Substitutions in a minibinder against a YraN family protein

The starting design is a 64-residue minibinder that lays its third strand alongside a strand of its target, a YraN family protein from Moraxellaceae. All structures and binding outcomes here come from prediction, and none has been measured.

Target sequence: MDTIRTPQQQLGDWAEQCATYHAQQQGFHLITQNYHCRGGELDLVLVKNQLLVFMEVKARSNQHYGLASEMLTASKQKKMMKAIQHFLQHYPEYANYDYRFDLFAIQFQYSTQNTINLLQQHRPIPYHYEWIEHAFLWQD

Starting binder: EEPAVYLESLEGENAVIAFYYGGKEIFMPFPKDSEEFKEAEKKAKELSEEEFLEYMKEYMEELQ

The predicted pose of the binder on its target:
Amino acid sequence: MDTIRTPQQQLGDWAEQCATYHAQQQGFHLITQNYHCRGGELDLVLVKNQLLVFMEVKARSNQHYGLASEMLTASKQKKMMKAIQHFLQHYPEYANYDYRFDLFAIQFQYSTQNTINLLQQHRPIPYHYEWIEHAFLWQD
Amino acid sequence: EEPAVYLESLEGENAVIAFYYGGKEIFMPFPKDSEEFKEAEKKAKELSEEEFLEYMKEYMEELQ
């Protein structure tokens, strides 16, 4: 056991695996995940046909209401933009690509606690998702 | 209409079954070597598509 991961962190990691799967089904390749720099972070960085997609992954339980697009705040966008700039400086091979900012909103079908229990038991976790392309924010 | 039931691999050690439940498409990833997935595969071969969907709906309700 190398580090202590909270159940919430484990669920977030799982949500990112689900998003990666669906992106791969659409022909994207994963470049990196959980990219960090000082003051910024990116959940997933994906590529397809000269298009670079920076994808935010957000999870909800079955009891959460509201539009998926409302999950992306102005503060989060600022941090993502900082990390995008840092990423492009470190990976100049993508300098001439088009880029897009997407939101992957995953909806678990059970309560948060039941979902965490299933995750920790290595049991199936049913979900639905919404993939919002060009998820620029408008928030706040 | 698309009563799709298909098996796809998540990156790593999971297989995904997708089915229609509650008006939306539900994805259920199984650990690849789990007894639950082996049973689901067996049911998929034995049952009609509609019977398998009912099996999956019952299984989902049991997980709650």
């Amino acid at each position: 056991m190398d580090t202590i991961r909270t159940p919430q962190q484990q669920l977030g990691d799982w949500a990112e695996q689900c998003a990666t799967y669906h992106a791969q089904q659409q022909g994207f390749h994963l470049i990196t995940q959980n990219y960090h720099c000082r003051g910024g972070e990116l959940d997933l960085v994906l590529v397809k046909n000269q298009l670079l997609v920076f994808m935010e992954v957000k999870a909800r339980s079955n009891q959460h209401y509201g539009l998926a697009s409302e999950m992306l705040t102005a503060s989060k966008q600022k941090k993502m933009m900082k990390a995008i700039q840092h990423f492009l400086q470190h990976y100049p091979e993508y300098a001439n690509y088009d880029y897009r900012f997407d939101l992957f909103a995953i909806q678990f079908q059970y309560s948060t606690q039941n979902t965490i229990n299933l995750l920790q038991q290595h049991r199936p976790i049913p979900y639905h998702y919404e993939w919002i392309e060009h998820a620029f924010l408008w928030q706040d | 209409e698309e009563p799709a039931v298909y098996l796809e691999s998540l990156e790593g050690e999971n297989a995904v079954i997708a089915f229609y439940y509650g008006g939306k498409e539900i994805f259920m990833p199984f650990p690849k070597d789990s007894e639950e997935f082996k049973e689901a595969e067996k049911k998929a071969k034995e049952l009609s598509e509609e019977e398998f969907l009912e099996y999956m709906k019952e299984y989902m309700e049991e997980l709650q």

Binder Phe27 pairs its backbone with target Tyr127 and nestles among target His22, Tyr127 and Tyr129. On one side, binder Glu8, Leu10 and Val16 meet Tyr21 on a target helix. On the other, the binder's helices reach the target loops around Tyr110 and Pro124. Each step makes substitutions in the parent sequence, meaning the best binder so far.

1. Q: Binder Ser9 and Glu11 graze the target, while Met60, in the second helix, lies against target Gln109, Tyr110 and Pro126. What follows from S9I, E11R and M60L? A: Predicted affinity decreases. Leu60 keeps a backbone hydrogen bond to Tyr110 but loses Gln109, perhaps because it lacks methionine's flexible reach. The other substitutions may contribute.

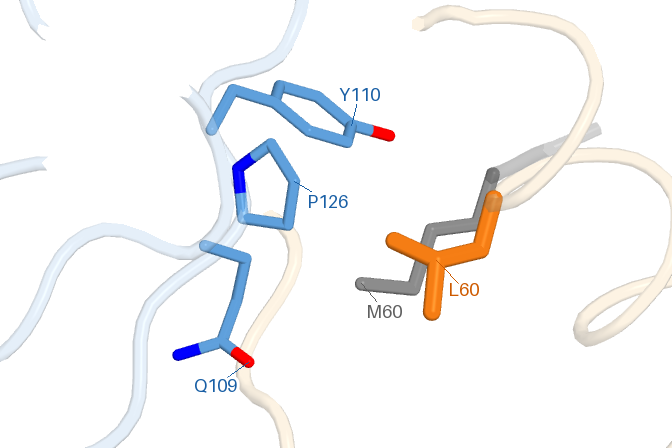
M60L beside target Gln109, Tyr110 and Pro126, with the old side chain gray, the new one orange and target residues blue. Only one of the repeated predictions is pictured each time, with dashes for its possible hydrogen bonds; a bond that most other predictions lack is treated as absent in the text.

2. Q: Leu10, in a binder loop, touches target Trp14 and Tyr21, and binder Tyr59 rests on target Pro124. How do L10K and Y59V fare? A: Predicted affinity holds about level, so the parent sequence stays. Lys10 retains only Tyr21 and Val59 leaves the interface. Binder Glu36 now meets Pro124, which may compensate.

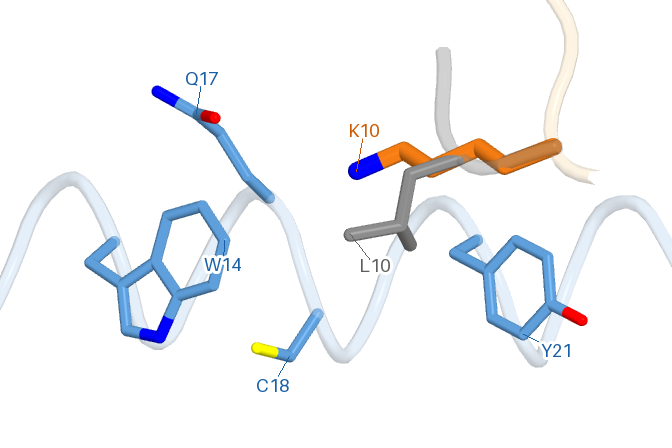
L10K with target Trp14, Gln17, Cys18 and Tyr21.

3. Q: Binder Asn14 brushes target Trp14, Glu25 makes a backbone hydrogen bond to target His128, and Glu36, in the first helix, forms a salt bridge with target Arg123. What do N14M, E25W and E36V do? A: Predicted affinity decreases sharply. Met14 and Trp25 preserve the earlier contacts, but valine cannot pair with arginine, making the lost salt bridge the likeliest cause.

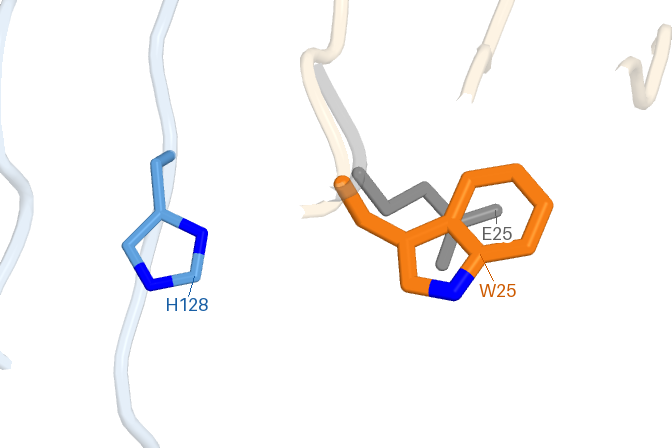
E25W beside target His128.

4. Q: E11N and M60Y replace a marginal loop contact and the methionine beside target Gln109, Tyr110 and Pro126. What happens? A: There is a decrease in predicted affinity. Tyr60 hydrogen-bonds to Gln109 but gives up Tyr110, including the backbone bond. A rigid ring may fit this spot less well than a flexible chain.

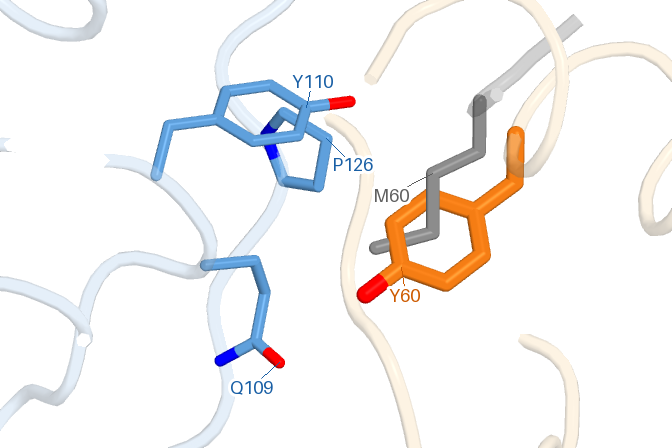
M60Y with target Gln109, Tyr110 and Pro126.

5. Q: Binder Leu10 spans target Trp14 and Tyr21, and the terminal Gln64 leans on target Tyr110. What about L10I and Q64M? A: The pair decreases predicted affinity. Met64 keeps Tyr110, while Ile10 loses Trp14. That same loss is tolerated in step 2, so the contacts do not settle the cause.

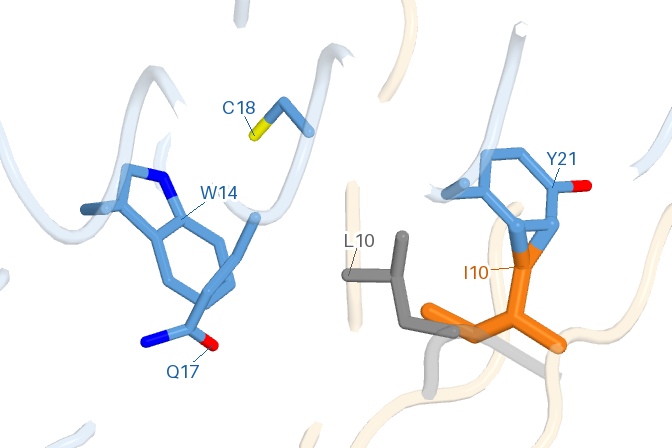
L10I with target Trp14, Gln17, Cys18 and Tyr21.

6. Q: Binder Glu11 skims target Gln17, Thr20 and Gln24, and Pro29, in the third strand, sits against target Trp14 and Tyr127. What comes of E11Y and P29Y? A: A large decrease in predicted affinity follows. Tyr11 engages Gln24, and Tyr29 keeps Trp14 but trades Tyr127 for target Gln17 and Cys18. Compact proline probably suits the space beside the paired strands better.

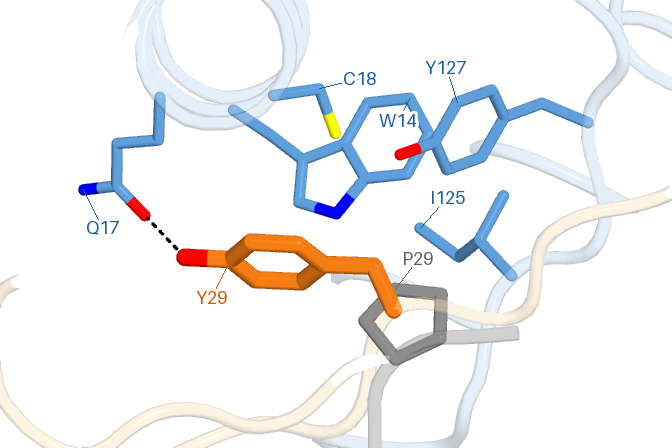
P29Y among target Trp14, Gln17, Cys18, Ile125 and Tyr127.

7. Q: Binder Leu10 contacts target Trp14 and Tyr21, Asn14 lies near that tryptophan, and Lys24 rests against target His128. How do L10W, N14M and K24A compare? A: Predicted affinity is essentially unchanged, and none is kept. Trp10 adds target Gln17 and Cys18, Met14 remains marginal, and Ala24 still reaches His128. Covering more of the helix brings no evident net benefit.

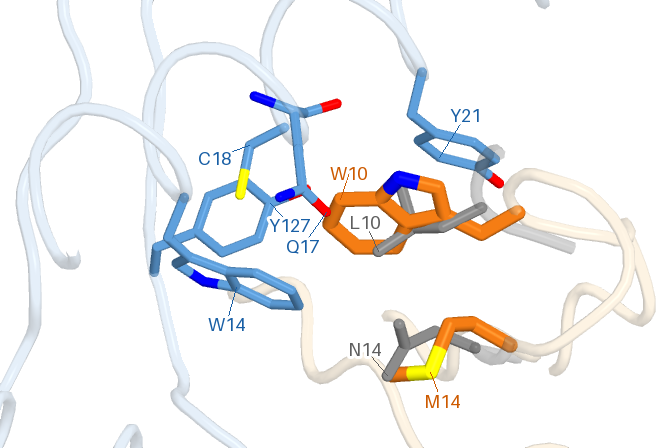
L10W and N14M with target Trp14, Gln17, Cys18, Tyr21 and Tyr127.

8. Q: Binder Leu10 and Val16 share target Tyr21, while Leu63, in the second helix, touches target Tyr110 and Pro124. What results from L10E, V16I and L63V? A: Predicted affinity stays about the same, leaving the parent sequence in place. Glu10 and Ile16 hold Tyr21, and Val63 exchanges Pro124 for target Leu118. Position 10 appears to tolerate either charge.

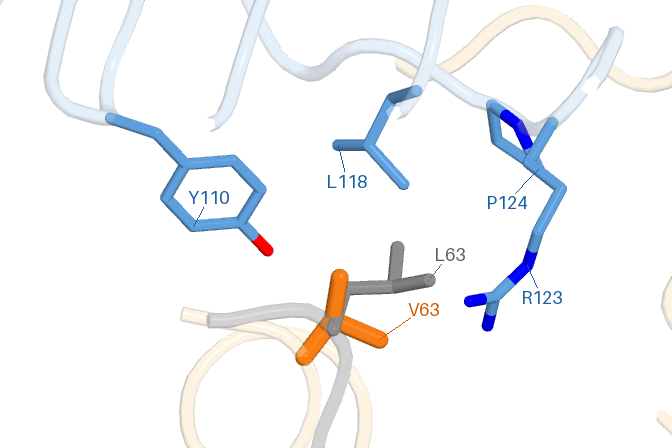
L63V with target Tyr110, Leu118, Arg123 and Pro124.

9. Q: Binder Glu36 pairs with target Arg123, and Tyr59 lies on target Pro124. What do E36D and Y59F do? A: Predicted affinity increases, and this variant becomes the parent sequence. Asp36 keeps the salt bridge and adds Pro124, which Phe59 also touches. The shorter acid and less polar ring may fit this loop more snugly, though their effects cannot be separated.

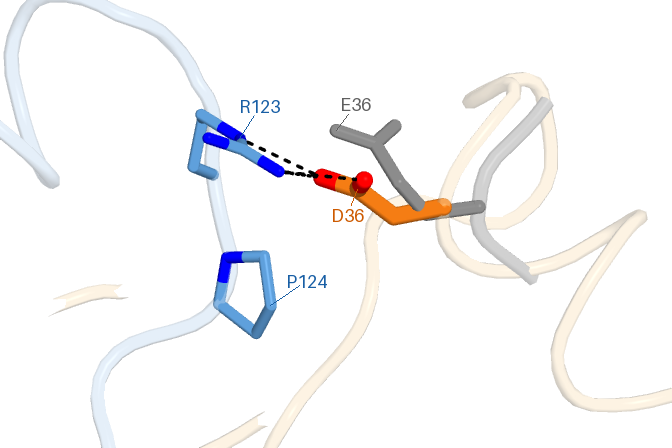
E36D beside target Arg123 and Pro124.

10. Q: Binder Ser9 grazes target Tyr21, while the binder's own Tyr21, in its second strand, has no lasting contact with the target. What follows from S9E and Y21D? A: Predicted affinity decreases. The contacts are unchanged and offer no explanation. Replacing an aromatic strand residue with aspartate might unsettle the binder's fold.

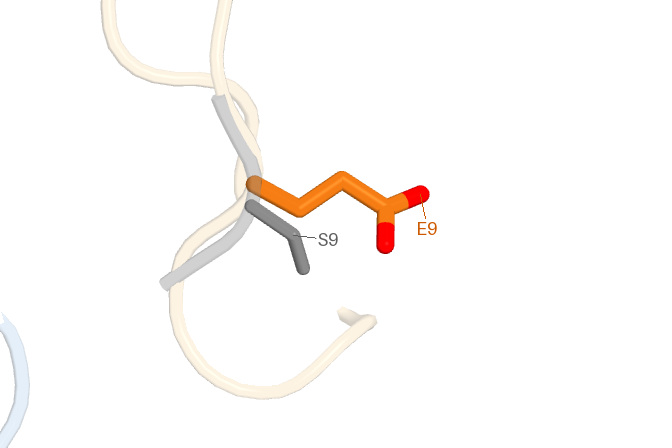
S9E, with no target residue near enough to draw.

11. Q: Binder Glu11 now rests on target Gln17, and Met60 touches target Gln109 and Pro126, with a backbone bond to target Tyr110. How do E11L and M60K fare? A: Predicted affinity decreases greatly. The binder cannot be placed reliably, so its new contacts are unknown. A charge in methionine's largely nonpolar niche is one plausible cause.

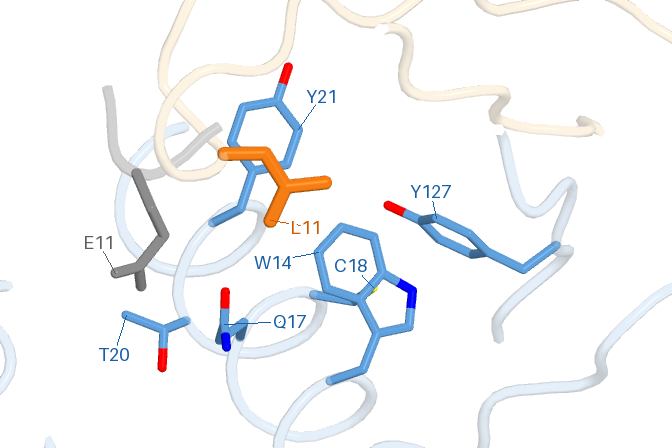
E11L with target Trp14, Gln17, Cys18, Thr20, Tyr21 and Tyr127.

12. Q: Binder Lys24 meets target His128, Glu41 lies outside the interface, and Met60 adjoins target Gln109 and Pro126. What happens with K24Y, E41L and M60K? A: The decrease in predicted affinity is large, and no dependable arrangement of the complex emerges. Suspicion falls on M60K, the substitution shared with step 11.

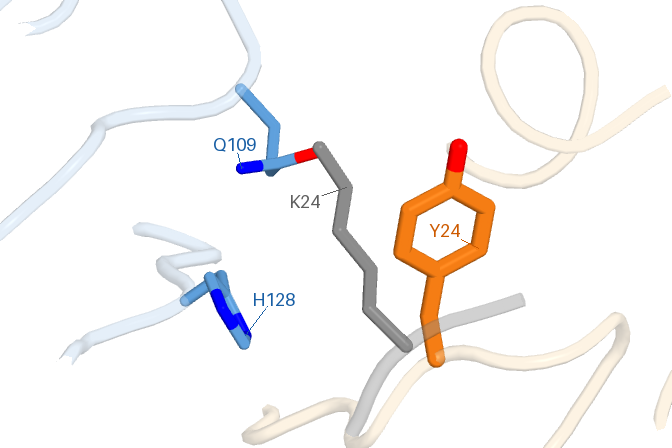
K24Y with target Gln109 and His128, the variant overlaid on the parent's pose.

13. Q: Binder Asn14 brushes target Trp14, Phe27 sits among target His22, Tyr127 and Tyr129, and Asp36 pairs with target Arg123. What about N14M, F27I and D36T? A: Together they decrease predicted affinity. Met14 settles against Trp14 and Ile27 keeps phenylalanine's partners, but Thr36 loses both Arg123 and target Pro124. The missing charge, the missing ring or both could be responsible.

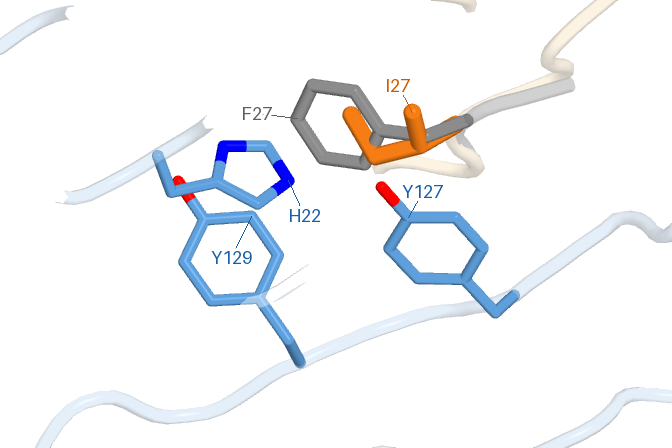
F27I among target His22, Tyr127 and Tyr129.

14. Q: Binder Phe27 occupies that same aromatic cluster, Phe59 covers target Pro124, and Glu61 skims target Tyr110. What comes of F27L, F59Y and E61L? A: Predicted affinity decreases. Leu27 and Tyr59 retain their positions' partners, while Leu61 makes no stable contact. The contacts explain little, but leucine may fill the cluster less well, and F59Y undoes part of step 9.

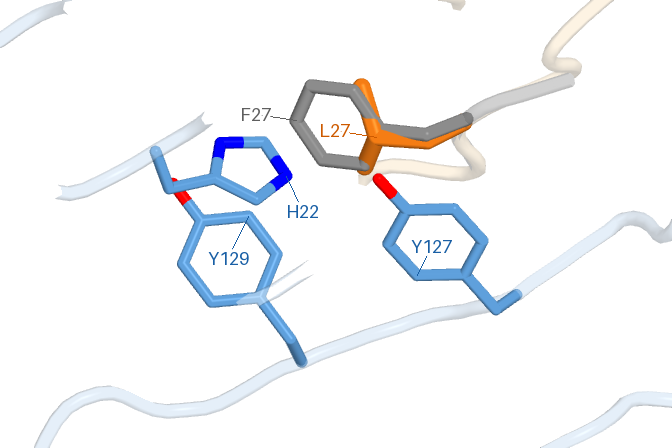
F27L among target His22, Tyr127 and Tyr129.

15. Q: Binder Phe27 pairs with target Tyr127, Met28 lies across target Pro124 and Pro126, and Leu63 touches target Tyr110. What do F27L, M28D and L63W do? A: Predicted affinity decreases steeply, and the binder's placement becomes uncertain. Aspartate is probably a poor partner for the proline rings, although a bulky Trp63 or a smaller Leu27 could add to the cost.

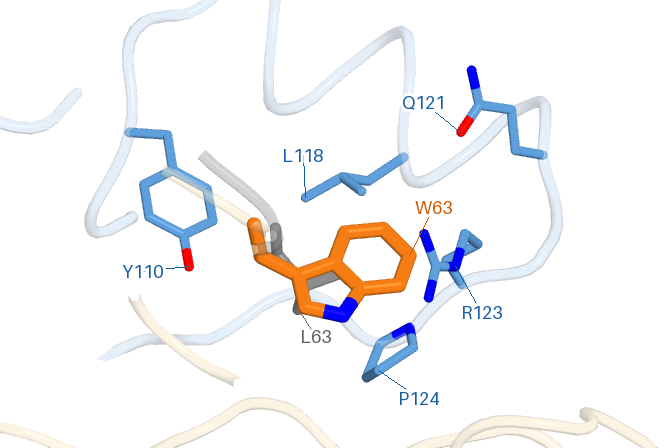
L63W with target Tyr110, Leu118, Gln121, Arg123 and Pro124, the variant overlaid on the parent's pose.

16. Q: Glu13, in a binder loop, has no regular target partner, whereas Met60 lies against target Gln109 and Pro126. How do E13D and M60K compare? A: Predicted affinity shows a large decrease, with no trustworthy model of the complex. E13D is mild and peripheral, so this result, with steps 11 and 12, strongly suggests that position 60 does not accommodate lysine.

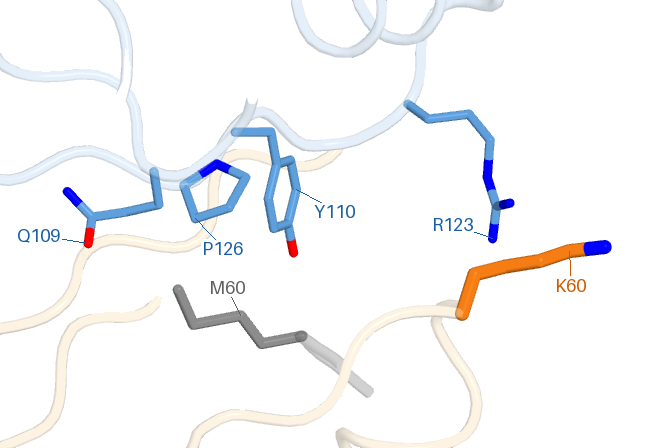
M60K with target Gln109, Tyr110, Arg123 and Pro126, the variant overlaid on the parent's pose.

17. Q: Binder Ser9 lightly brushes target Tyr21, and Glu11 contacts target Gln17. What results from S9E and E11L? A: Predicted affinity hardly moves, and neither is kept. Glu9 stays marginal, while Leu11 spreads over target Trp14, Gln17, Cys18 and Tyr21. As in step 7, extra nonpolar contact with this helix seems to add little.

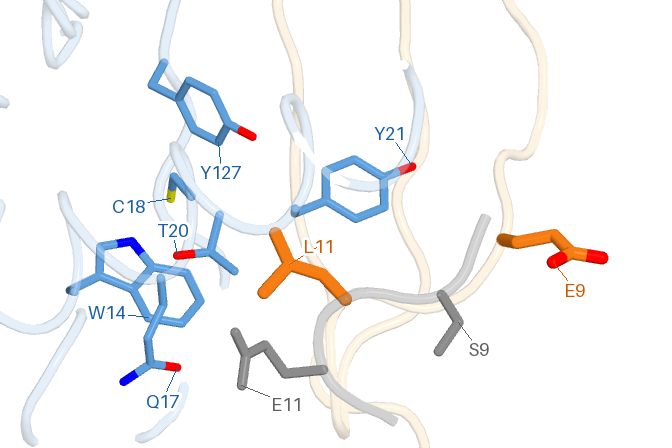
E11L and S9E with target Trp14, Gln17, Cys18, Thr20, Tyr21 and Tyr127.

18. Q: Binder Ser9 grazes target Tyr21, while in the third strand Lys24 rests on target His128 and Pro31 skims target His122. What follows from S9E, K24Y and P31L? A: Predicted affinity increases, and all three enter the parent sequence. Tyr24 lies against His128, Glu9 is off the interface, and Leu31 stays marginal. Binder Glu8 gains a hydrogen bond to target Gln25, while binder Glu25 loses its backbone bond to His128. An aromatic ring against the histidine may help, but no substitution is tested alone.

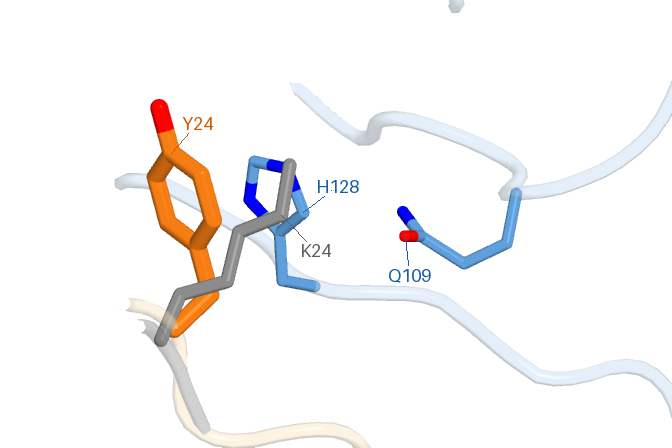
K24Y beside target Gln109 and His128.

19. Q: In this parent sequence, neither binder Glu11 nor the second strand's Ile17 holds a consistent target contact. How do E11L and I17V fare? A: Predicted affinity decreases. Leu11 only brushes target Tyr21 and Gln24, Val17 stays clear, and binder Leu31 settles against target His122. These contacts leave the result unexplained, though the smaller valine might loosen the binder's interior.

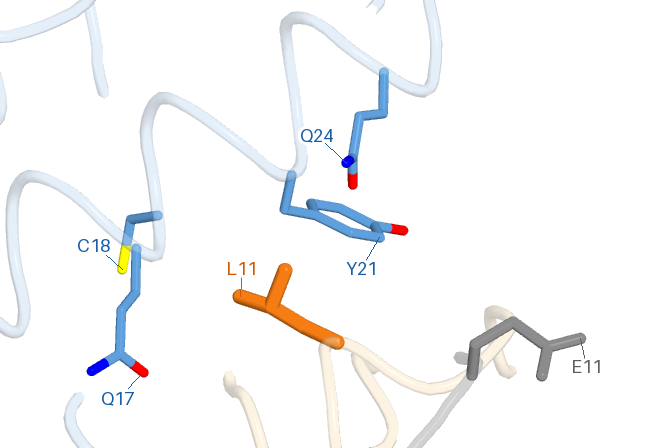
E11L with target Gln17, Cys18, Tyr21 and Gln24, the old binder overlaid on the new pose.

The best design overall comes from step 18 and carries S9E, K24Y, P31L, E36D and Y59F. Its predicted affinity is higher than the starting design's, and its interface is modelled with confidence.

Final binder: EEPAVYLEELEGENAVIAFYYGGYEIFMPFLKDSEDFKEAEKKAKELSEEEFLEYMKEFMEELQ

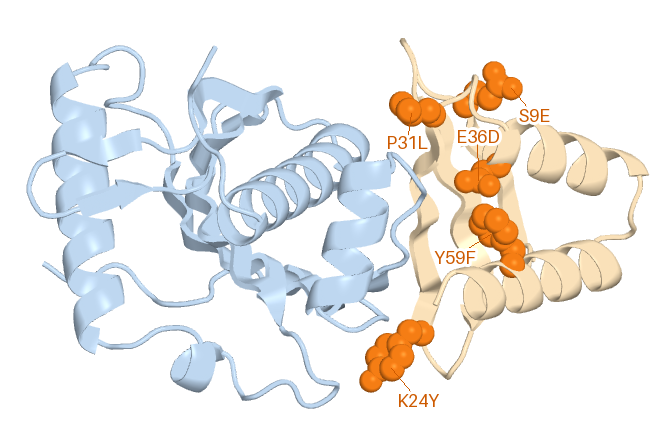
The whole final complex, with the target pale blue, the binder pale orange and side chains that differ from the start as orange spheres.

Against this target, the predictions favor a binder strand paired with target Tyr127. That strand carries aromatic Phe27 for the cluster around target His22 and Tyr129, compact Pro29 beside target Trp14, and nonpolar Ile26, Met28 and Phe30 over target Pro124 and Pro126. In the binder's helices, they favor an acid at position 36 for target Arg123 and flexible Met60 beside target Gln109, Tyr110 and Pro126. Binder Asp36 with Phe59 is favored as a pair, and Tyr24 as part of a set with Glu9 and Leu31.

Binder position 10 accepts varied side chains, and enlarging the contact at 10 or 11 brings no clear predicted gain. The clearest thing to avoid is lysine at 60. With less certainty, because the substitutions come in groups, the predictions also disfavor leucine or tyrosine at 60, an uncharged residue at 36, an aliphatic one at 27, a charge at 28 and a bulky ring at 29.